Designing a minibinder against cell division cycle protein 27

The target is cell division cycle protein 27 homolog (CDC27), a subunit of the anaphase-promoting complex. The sequence used here may represent only one domain.

Target sequence: MATKEELYDQALTHFGNNELETAVTAFNMLVEQYPNDVDGHIGLGHAYERMGRYDDAIEAIKKAIEVDPNDPLNYTSLSMCYQRKGMIQEAEDAMAKSHQLQTGT

The site is a helical surface where nonpolar side chains, including Leu12, Phe15, Leu73, Met80 and Met95, lie among charged ones such as Glu5, Asp39, Arg84 and Glu92. The binder has 71 residues and meets this surface with two helices.

Starting binder sequence: KLKRLRELMEEGLEVHVKSFSEKAERIFEKNGSPEATQAFKNFAAIITADFIERIEQDKKLEEEEKKRRNQ

All structures and binding outcomes here are computed, and none has been checked by experiment. Each variant is compared with the working design, the best one up to that point.

1. What happens with Lys30Glu, a charge reversal on the binder's first helix? Prediction: The substitution is expected to impair binding severely. Lys30 forms a salt bridge with target Glu5, whereas glutamate finds no lasting partner. The binder shifts, and its second helix loses contacts with target Leu12 and Arg50. Repulsion from Glu5 is a plausible cause, and Lys30 stays.

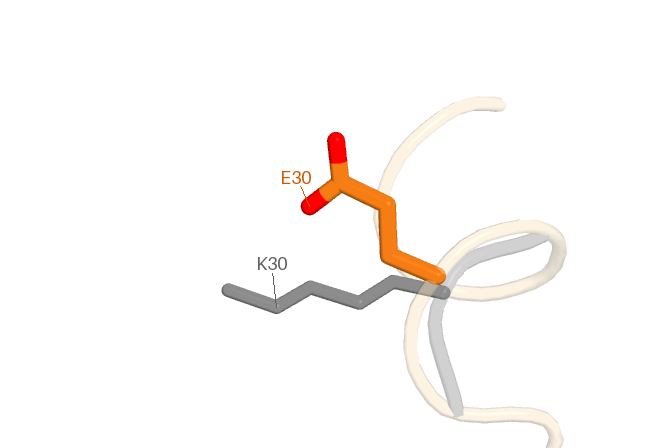
Lys30Glu, with the old binder overlaid on the new pose, the old side chain gray and the new orange; target residues, blue in close-ups, are too distant to appear here. Only one of the repeated predictions is pictured each time, with dashes for its possible hydrogen bonds; the text follows the consensus of the predictions, so the two can differ.

2. How does Lys23His, on the same helix, affect the complex? Prediction: The modelled complex is greatly destabilized. Lys23 pairs with target Asp39, and with histidine there the binder cannot be placed reliably. Being shorter and mostly neutral, histidine probably cannot sustain that salt bridge. The lysine is retained.

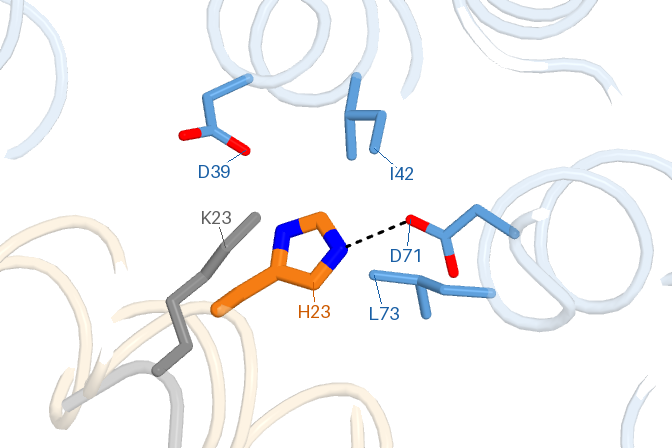
Lys23His with target Asp39, Ile42, Asp71 and Leu73.

3. What does Lys1Ser do at the binder's amino terminus? Prediction: It is predicted to improve binding greatly. Lys1 only grazes target Glu92, while Ser1 hydrogen-bonds to it through the backbone, and binder Lys23 gains contact with target Leu73. The small serine may help by letting the main chain settle beside the glutamate. This variant becomes the working design.

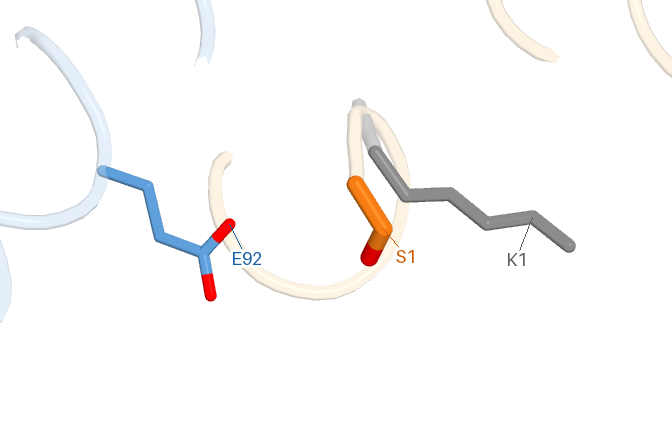
Lys1Ser with target Glu92.

4. Does a longer, positive side chain on the first helix, Ser19Lys, make a difference? Prediction: Computed binding is about the same. Serine rests against target Leu73, and lysine keeps that contact while also reaching Pro72. An added contact need not bring an advantage, and Ser19 stays.

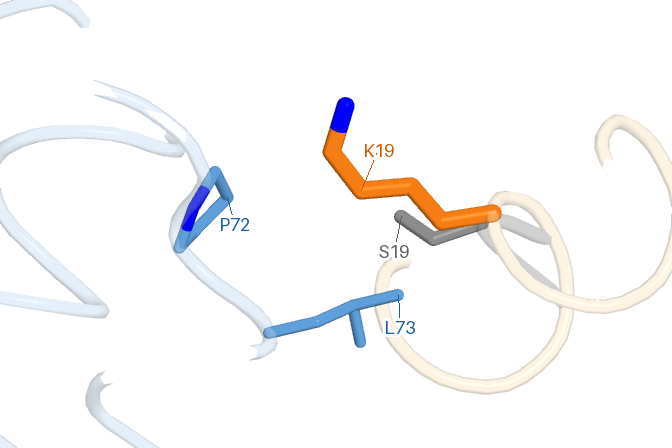
Ser19Lys with target Pro72 and Leu73.

5. What about the opposite charge, Ser19Glu? Prediction: No appreciable change in binding is expected. Glutamate lies against target Leu73 as serine does. Since either charge is tolerated, this position seems to have little electrostatic preference. The working design keeps serine.

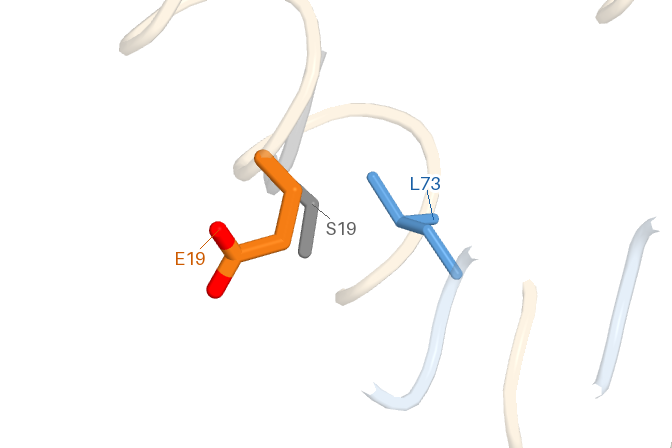
Ser19Glu beside target Leu73.

6. How does the binder respond to Met9Val in its first helix? Prediction: Valine is predicted to destabilize the complex sharply. Met9 nestles against target Met95, but the short, branched valine hardly reaches it. Binder Leu5 also loses Met95, and binder Glu11 loses its hydrogen bond to target His99, although new contacts form nearby. Methionine's reach appears to matter for this patch, and it is retained.

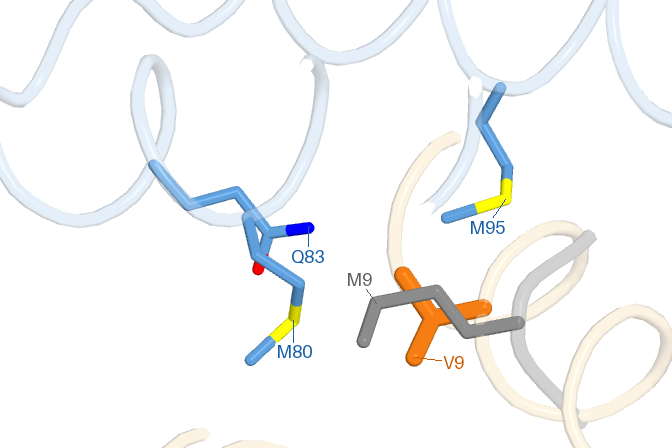
Met9Val with target Met80, Gln83 and Met95.

7. What follows from Phe43Ser on the binder's second helix? Prediction: Modelled binding is badly impaired. The phenylalanine ring sits among target Leu12, Phe15, Gly43 and His46, where glycine's lack of a side chain presumably leaves room for it. With serine, no trustworthy bound arrangement emerges, probably because a small polar group cannot fill this largely nonpolar hollow. Phe43 stays.

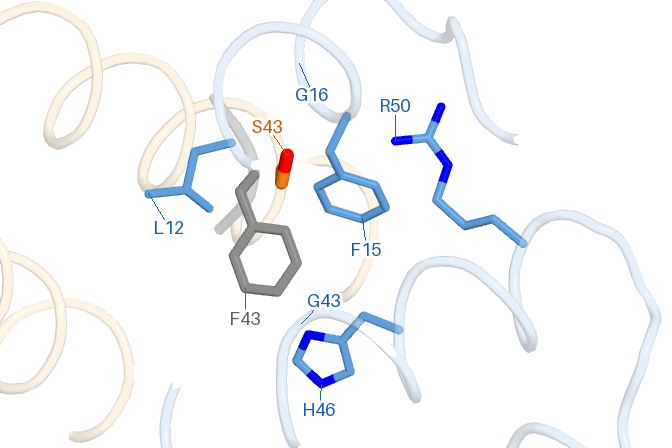
Phe43Ser with target Leu12, Phe15, Gly16, Gly43, His46 and Arg50.

8. What does Leu5Met, exchanging one nonpolar residue for another, do on the first helix? Prediction: It is expected to destabilize the complex severely. Leu5 fits against target Gln83, Ala91, Glu92 and Met95, while methionine keeps Gln83 and otherwise turns to Gly86 and Ile88. The binder moves, losing the Ser1 hydrogen bond and the contacts of Leu8 with target Ala96 and His99. Shape seems to count as well as hydrophobicity, and leucine is kept.

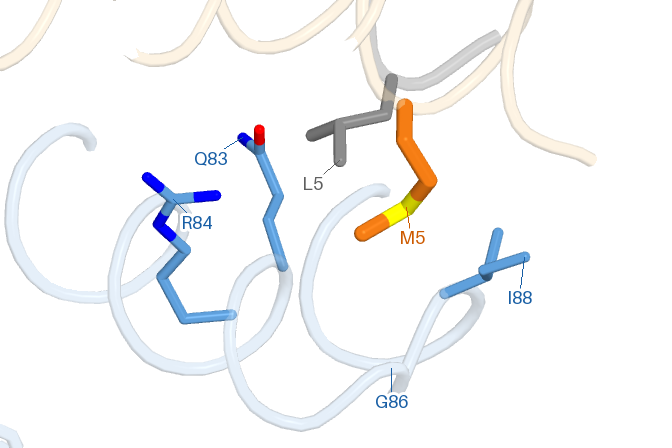
Leu5Met, with the old binder overlaid on the new pose, near target Gln83, Arg84, Gly86 and Ile88.

9. What is the effect of Arg54Leu on the second helix? Prediction: The substitution is predicted to improve binding. Arginine lies against target Met80 and Gln83 but brings its positive charge close to target Arg84. Leucine contacts all of these, while binder Glu53 gains a salt bridge to Arg84 and binder Ile47 reaches Met80. Relief of repulsion and closer nonpolar packing may both contribute. Leu54 joins the working design.

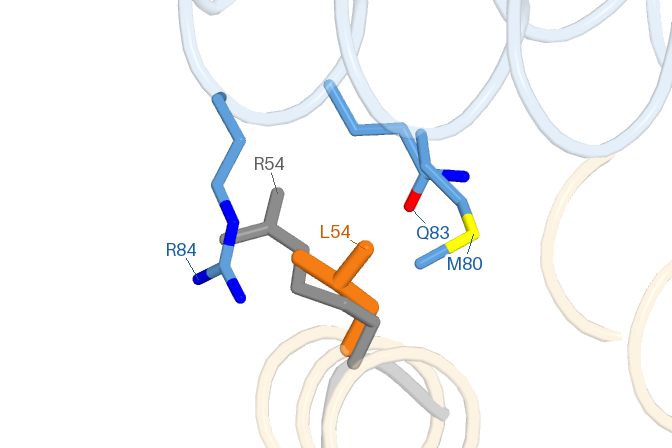
Arg54Leu with target Met80, Gln83 and Arg84.

10. How does His16Met, midway along the first helix, fare? Prediction: Methionine stabilizes the computed complex. Both side chains touch target Leu73, so the contacts alone do not explain the gain. A flexible, nonpolar side chain may suit these surroundings better than a polar ring. Met16 is carried forward.

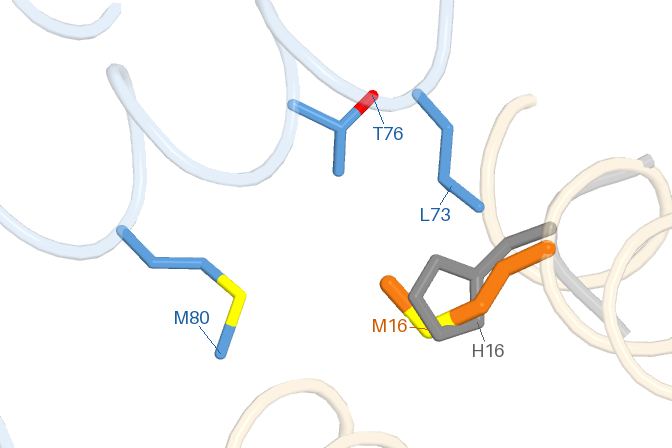
His16Met with target Leu73, Thr76 and Met80.

11. With Met16 now a helical turn away, what does Ser19Lys do? Prediction: Binding is expected to stay much as it is. Serine now only brushes target Leu73, and lysine lies against both Pro72 and Leu73. Again the extra reach seems to add little, and the substitution is not adopted.

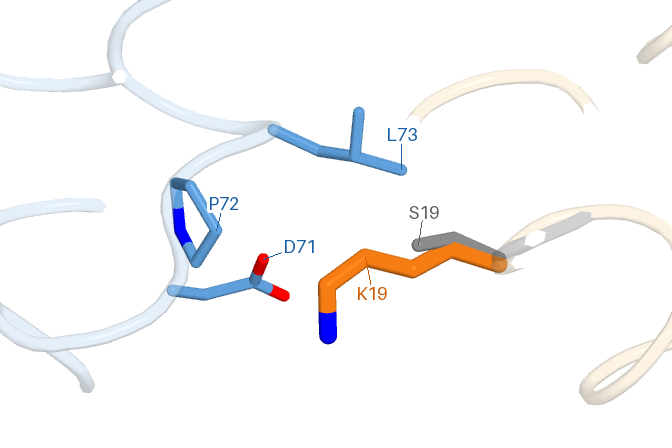
Ser19Lys with target Asp71, Pro72 and Leu73.

12. Does Asn31Thr, late in the first helix, alter the outcome? Prediction: The modelled complex is about equally stable. Asparagine scarcely meets target Glu5, whereas threonine rests against it. A neutral side chain touching a glutamate probably offers little, and Asn31 remains.

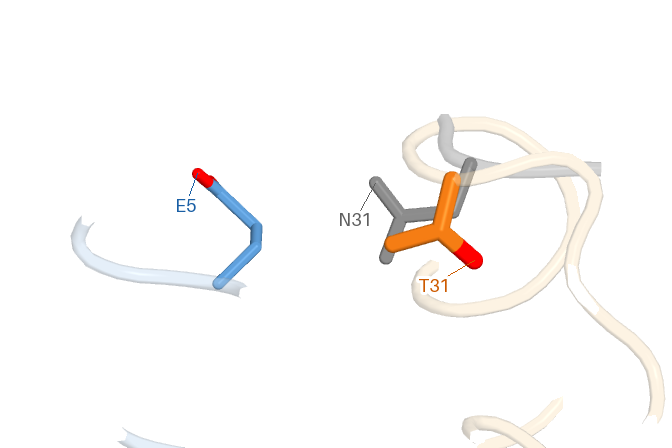
Asn31Thr beside target Glu5.

13. What comes of adding bulk to the second helix with Ala39Thr? Prediction: It leaves computed binding essentially unchanged. Alanine skims target Asp9, Leu12 and Thr13. Threonine makes fuller contact with Leu12 and Thr13, and binder Ile47 reaches target Phe15. There appears to be room for a larger residue but no need for one, so Ala39 stays.

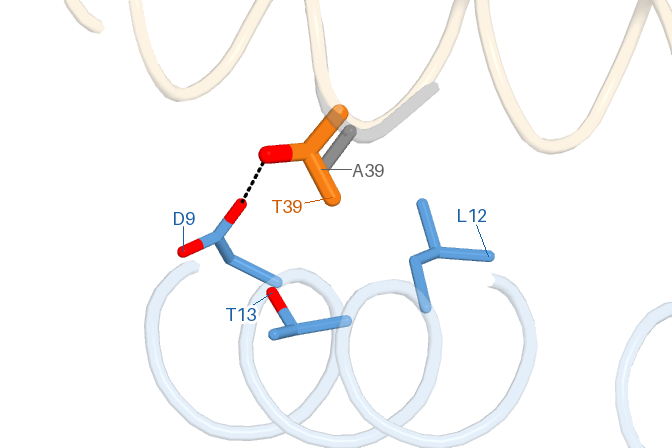
Ala39Thr with target Asp9, Leu12 and Thr13.

14. What if Glu53Gln removes a charge from the second helix? Prediction: The complex is predicted to be about as stable as before. The salt bridge with target Arg84 becomes a hydrogen bond, which suggests that a neutral polar partner is enough here. Glu53 is retained.

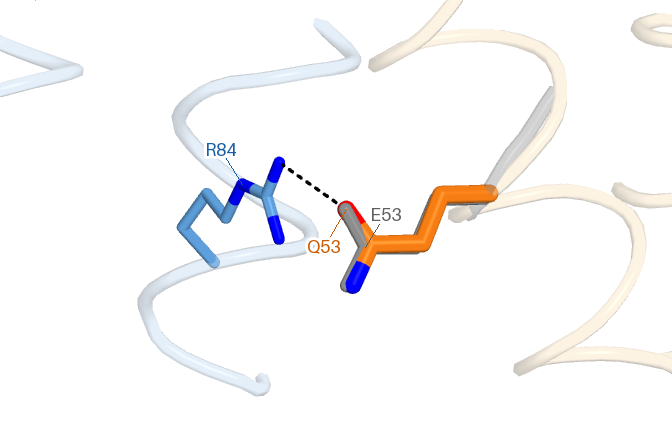
Glu53Gln beside target Arg84.

15. And if Glu53Asp keeps the charge on a shorter side chain? Prediction: Expected binding holds steady. Aspartate still pairs with target Arg84. Nearby, binder Asp50 loses its salt bridge to target Arg50, approaches the like-charged target Glu49 and gains contact with Met80, with no evident net effect. The working design keeps glutamate.

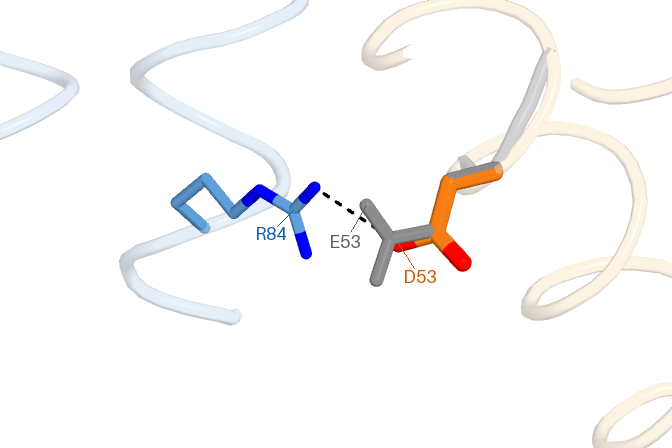
Glu53Asp beside target Arg84.

16. Back on the first helix, what does Lys30His do? Prediction: Modelled binding is roughly unchanged. Histidine gives up the salt bridge to target Glu5 and makes no persistent contact, and binder Phe20 leaves target Leu73. This suggests that Lys30Glu suffers more from its negative charge than from the missing bridge, although the working design differs between the two comparisons. Lys30 stays.

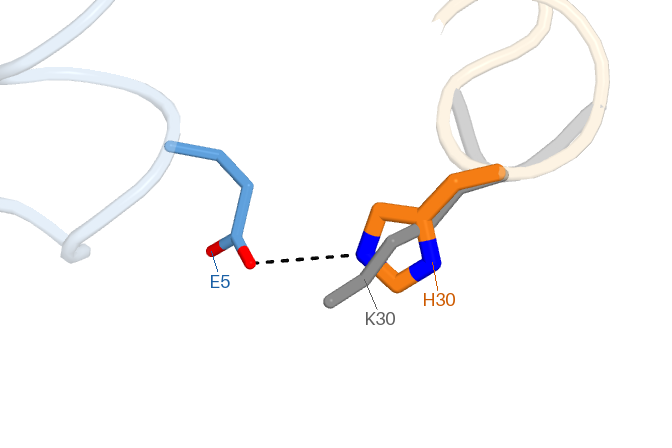
Lys30His with target Glu5.

17. How does replacing a ring on the first helix, Phe20Asn, play out? Prediction: It makes little difference to the computed stability of the complex. Phe20 leans on target Leu73, while asparagine has no regular partner, and binder Met16 loses Leu73 as well. That leucine therefore seems a minor anchor, and the benefit of Met16 may arise elsewhere. Phe20 is kept.

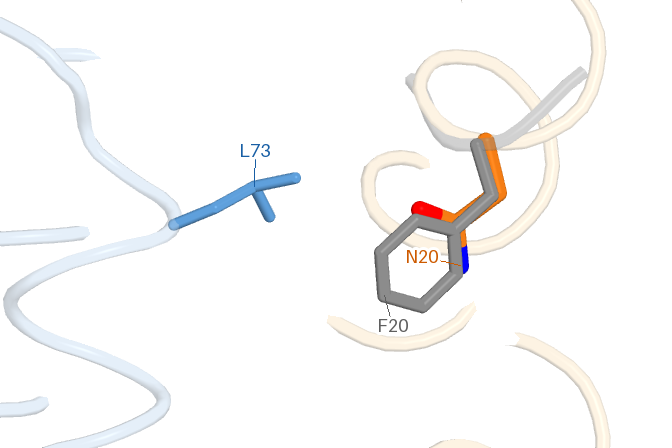
Phe20Asn with target Leu73.

18. What happens with Leu54Thr on the second helix? Prediction: Threonine is predicted to impair binding. It only grazes target Met80, Gln83 and Arg84, against which leucine sits closely. Binder Leu2, Ile47 and Phe51 also lose contact with target Ile88, Met80 and Met95, respectively. Taken with Arg54Leu, this suggests that the position needs nonpolar bulk as well as the absence of positive charge. Leu54 remains.

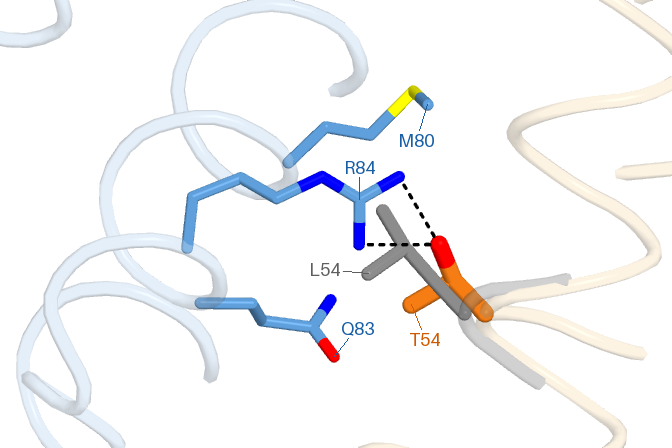
Leu54Thr with target Met80, Gln83 and Arg84.

19. What does a hydroxyl group on the first helix, through Val15Ser, change? Prediction: Binding is expected to be about the same. Valine touches target Gln102, and serine keeps that contact while adding a hydrogen bond. The new bond may merely replace one that each partner could make with water. Val15 stays.

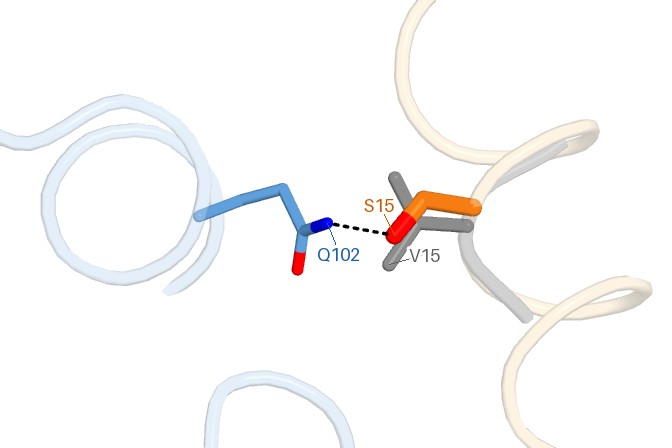
Val15Ser beside target Gln102.

The best design of the series carries Lys1Ser, His16Met and Arg54Leu. It is predicted to bind far better than the starting design, and its interface is modelled with confidence.

Final binder sequence: SLKRLRELMEEGLEVMVKSFSEKAERIFEKNGSPEATQAFKNFAAIITADFIELIEQDKKLEEEEKKRRNQ

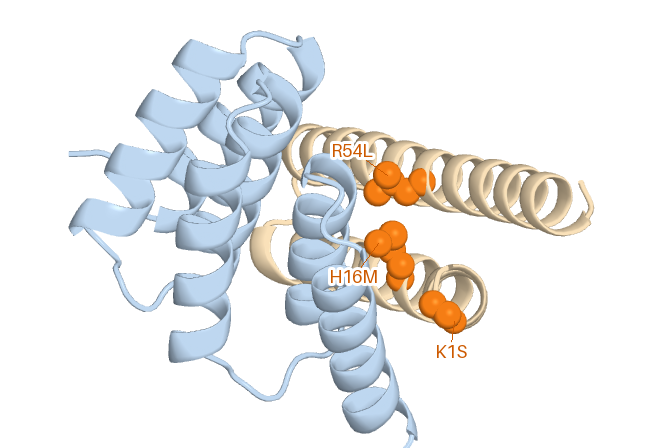
The whole final complex, with the target pale blue, the binder pale orange and the substituted side chains Ser1, Met16 and Leu54 as orange spheres.

For this target, the predictions favor well-fitted nonpolar side chains on both binder helices. Leu5 and Met9 cover the area around target Met95, the aromatic Phe43 sits beside target Leu12 and Phe15, and Leu54 lies against target Met80. Binder Leu8, Phe40, Ile46, Ile47 and Phe51 extend this surface, although no variant tests them. Methionine is preferred to histidine at binder position 16.

Among polar contacts, the predictions favor binder Lys23 opposite target Asp39, and a small Ser1 whose backbone meets target Glu92. Binder positions 15, 19, 20, 31, 39 and 53 tolerate the alternatives tried. The binder changes to avoid are a negative charge at position 30, histidine at 23, arginine or threonine at 54, smaller side chains such as valine at 9 or serine at 43, and even the seemingly mild exchange of leucine for methionine at 5.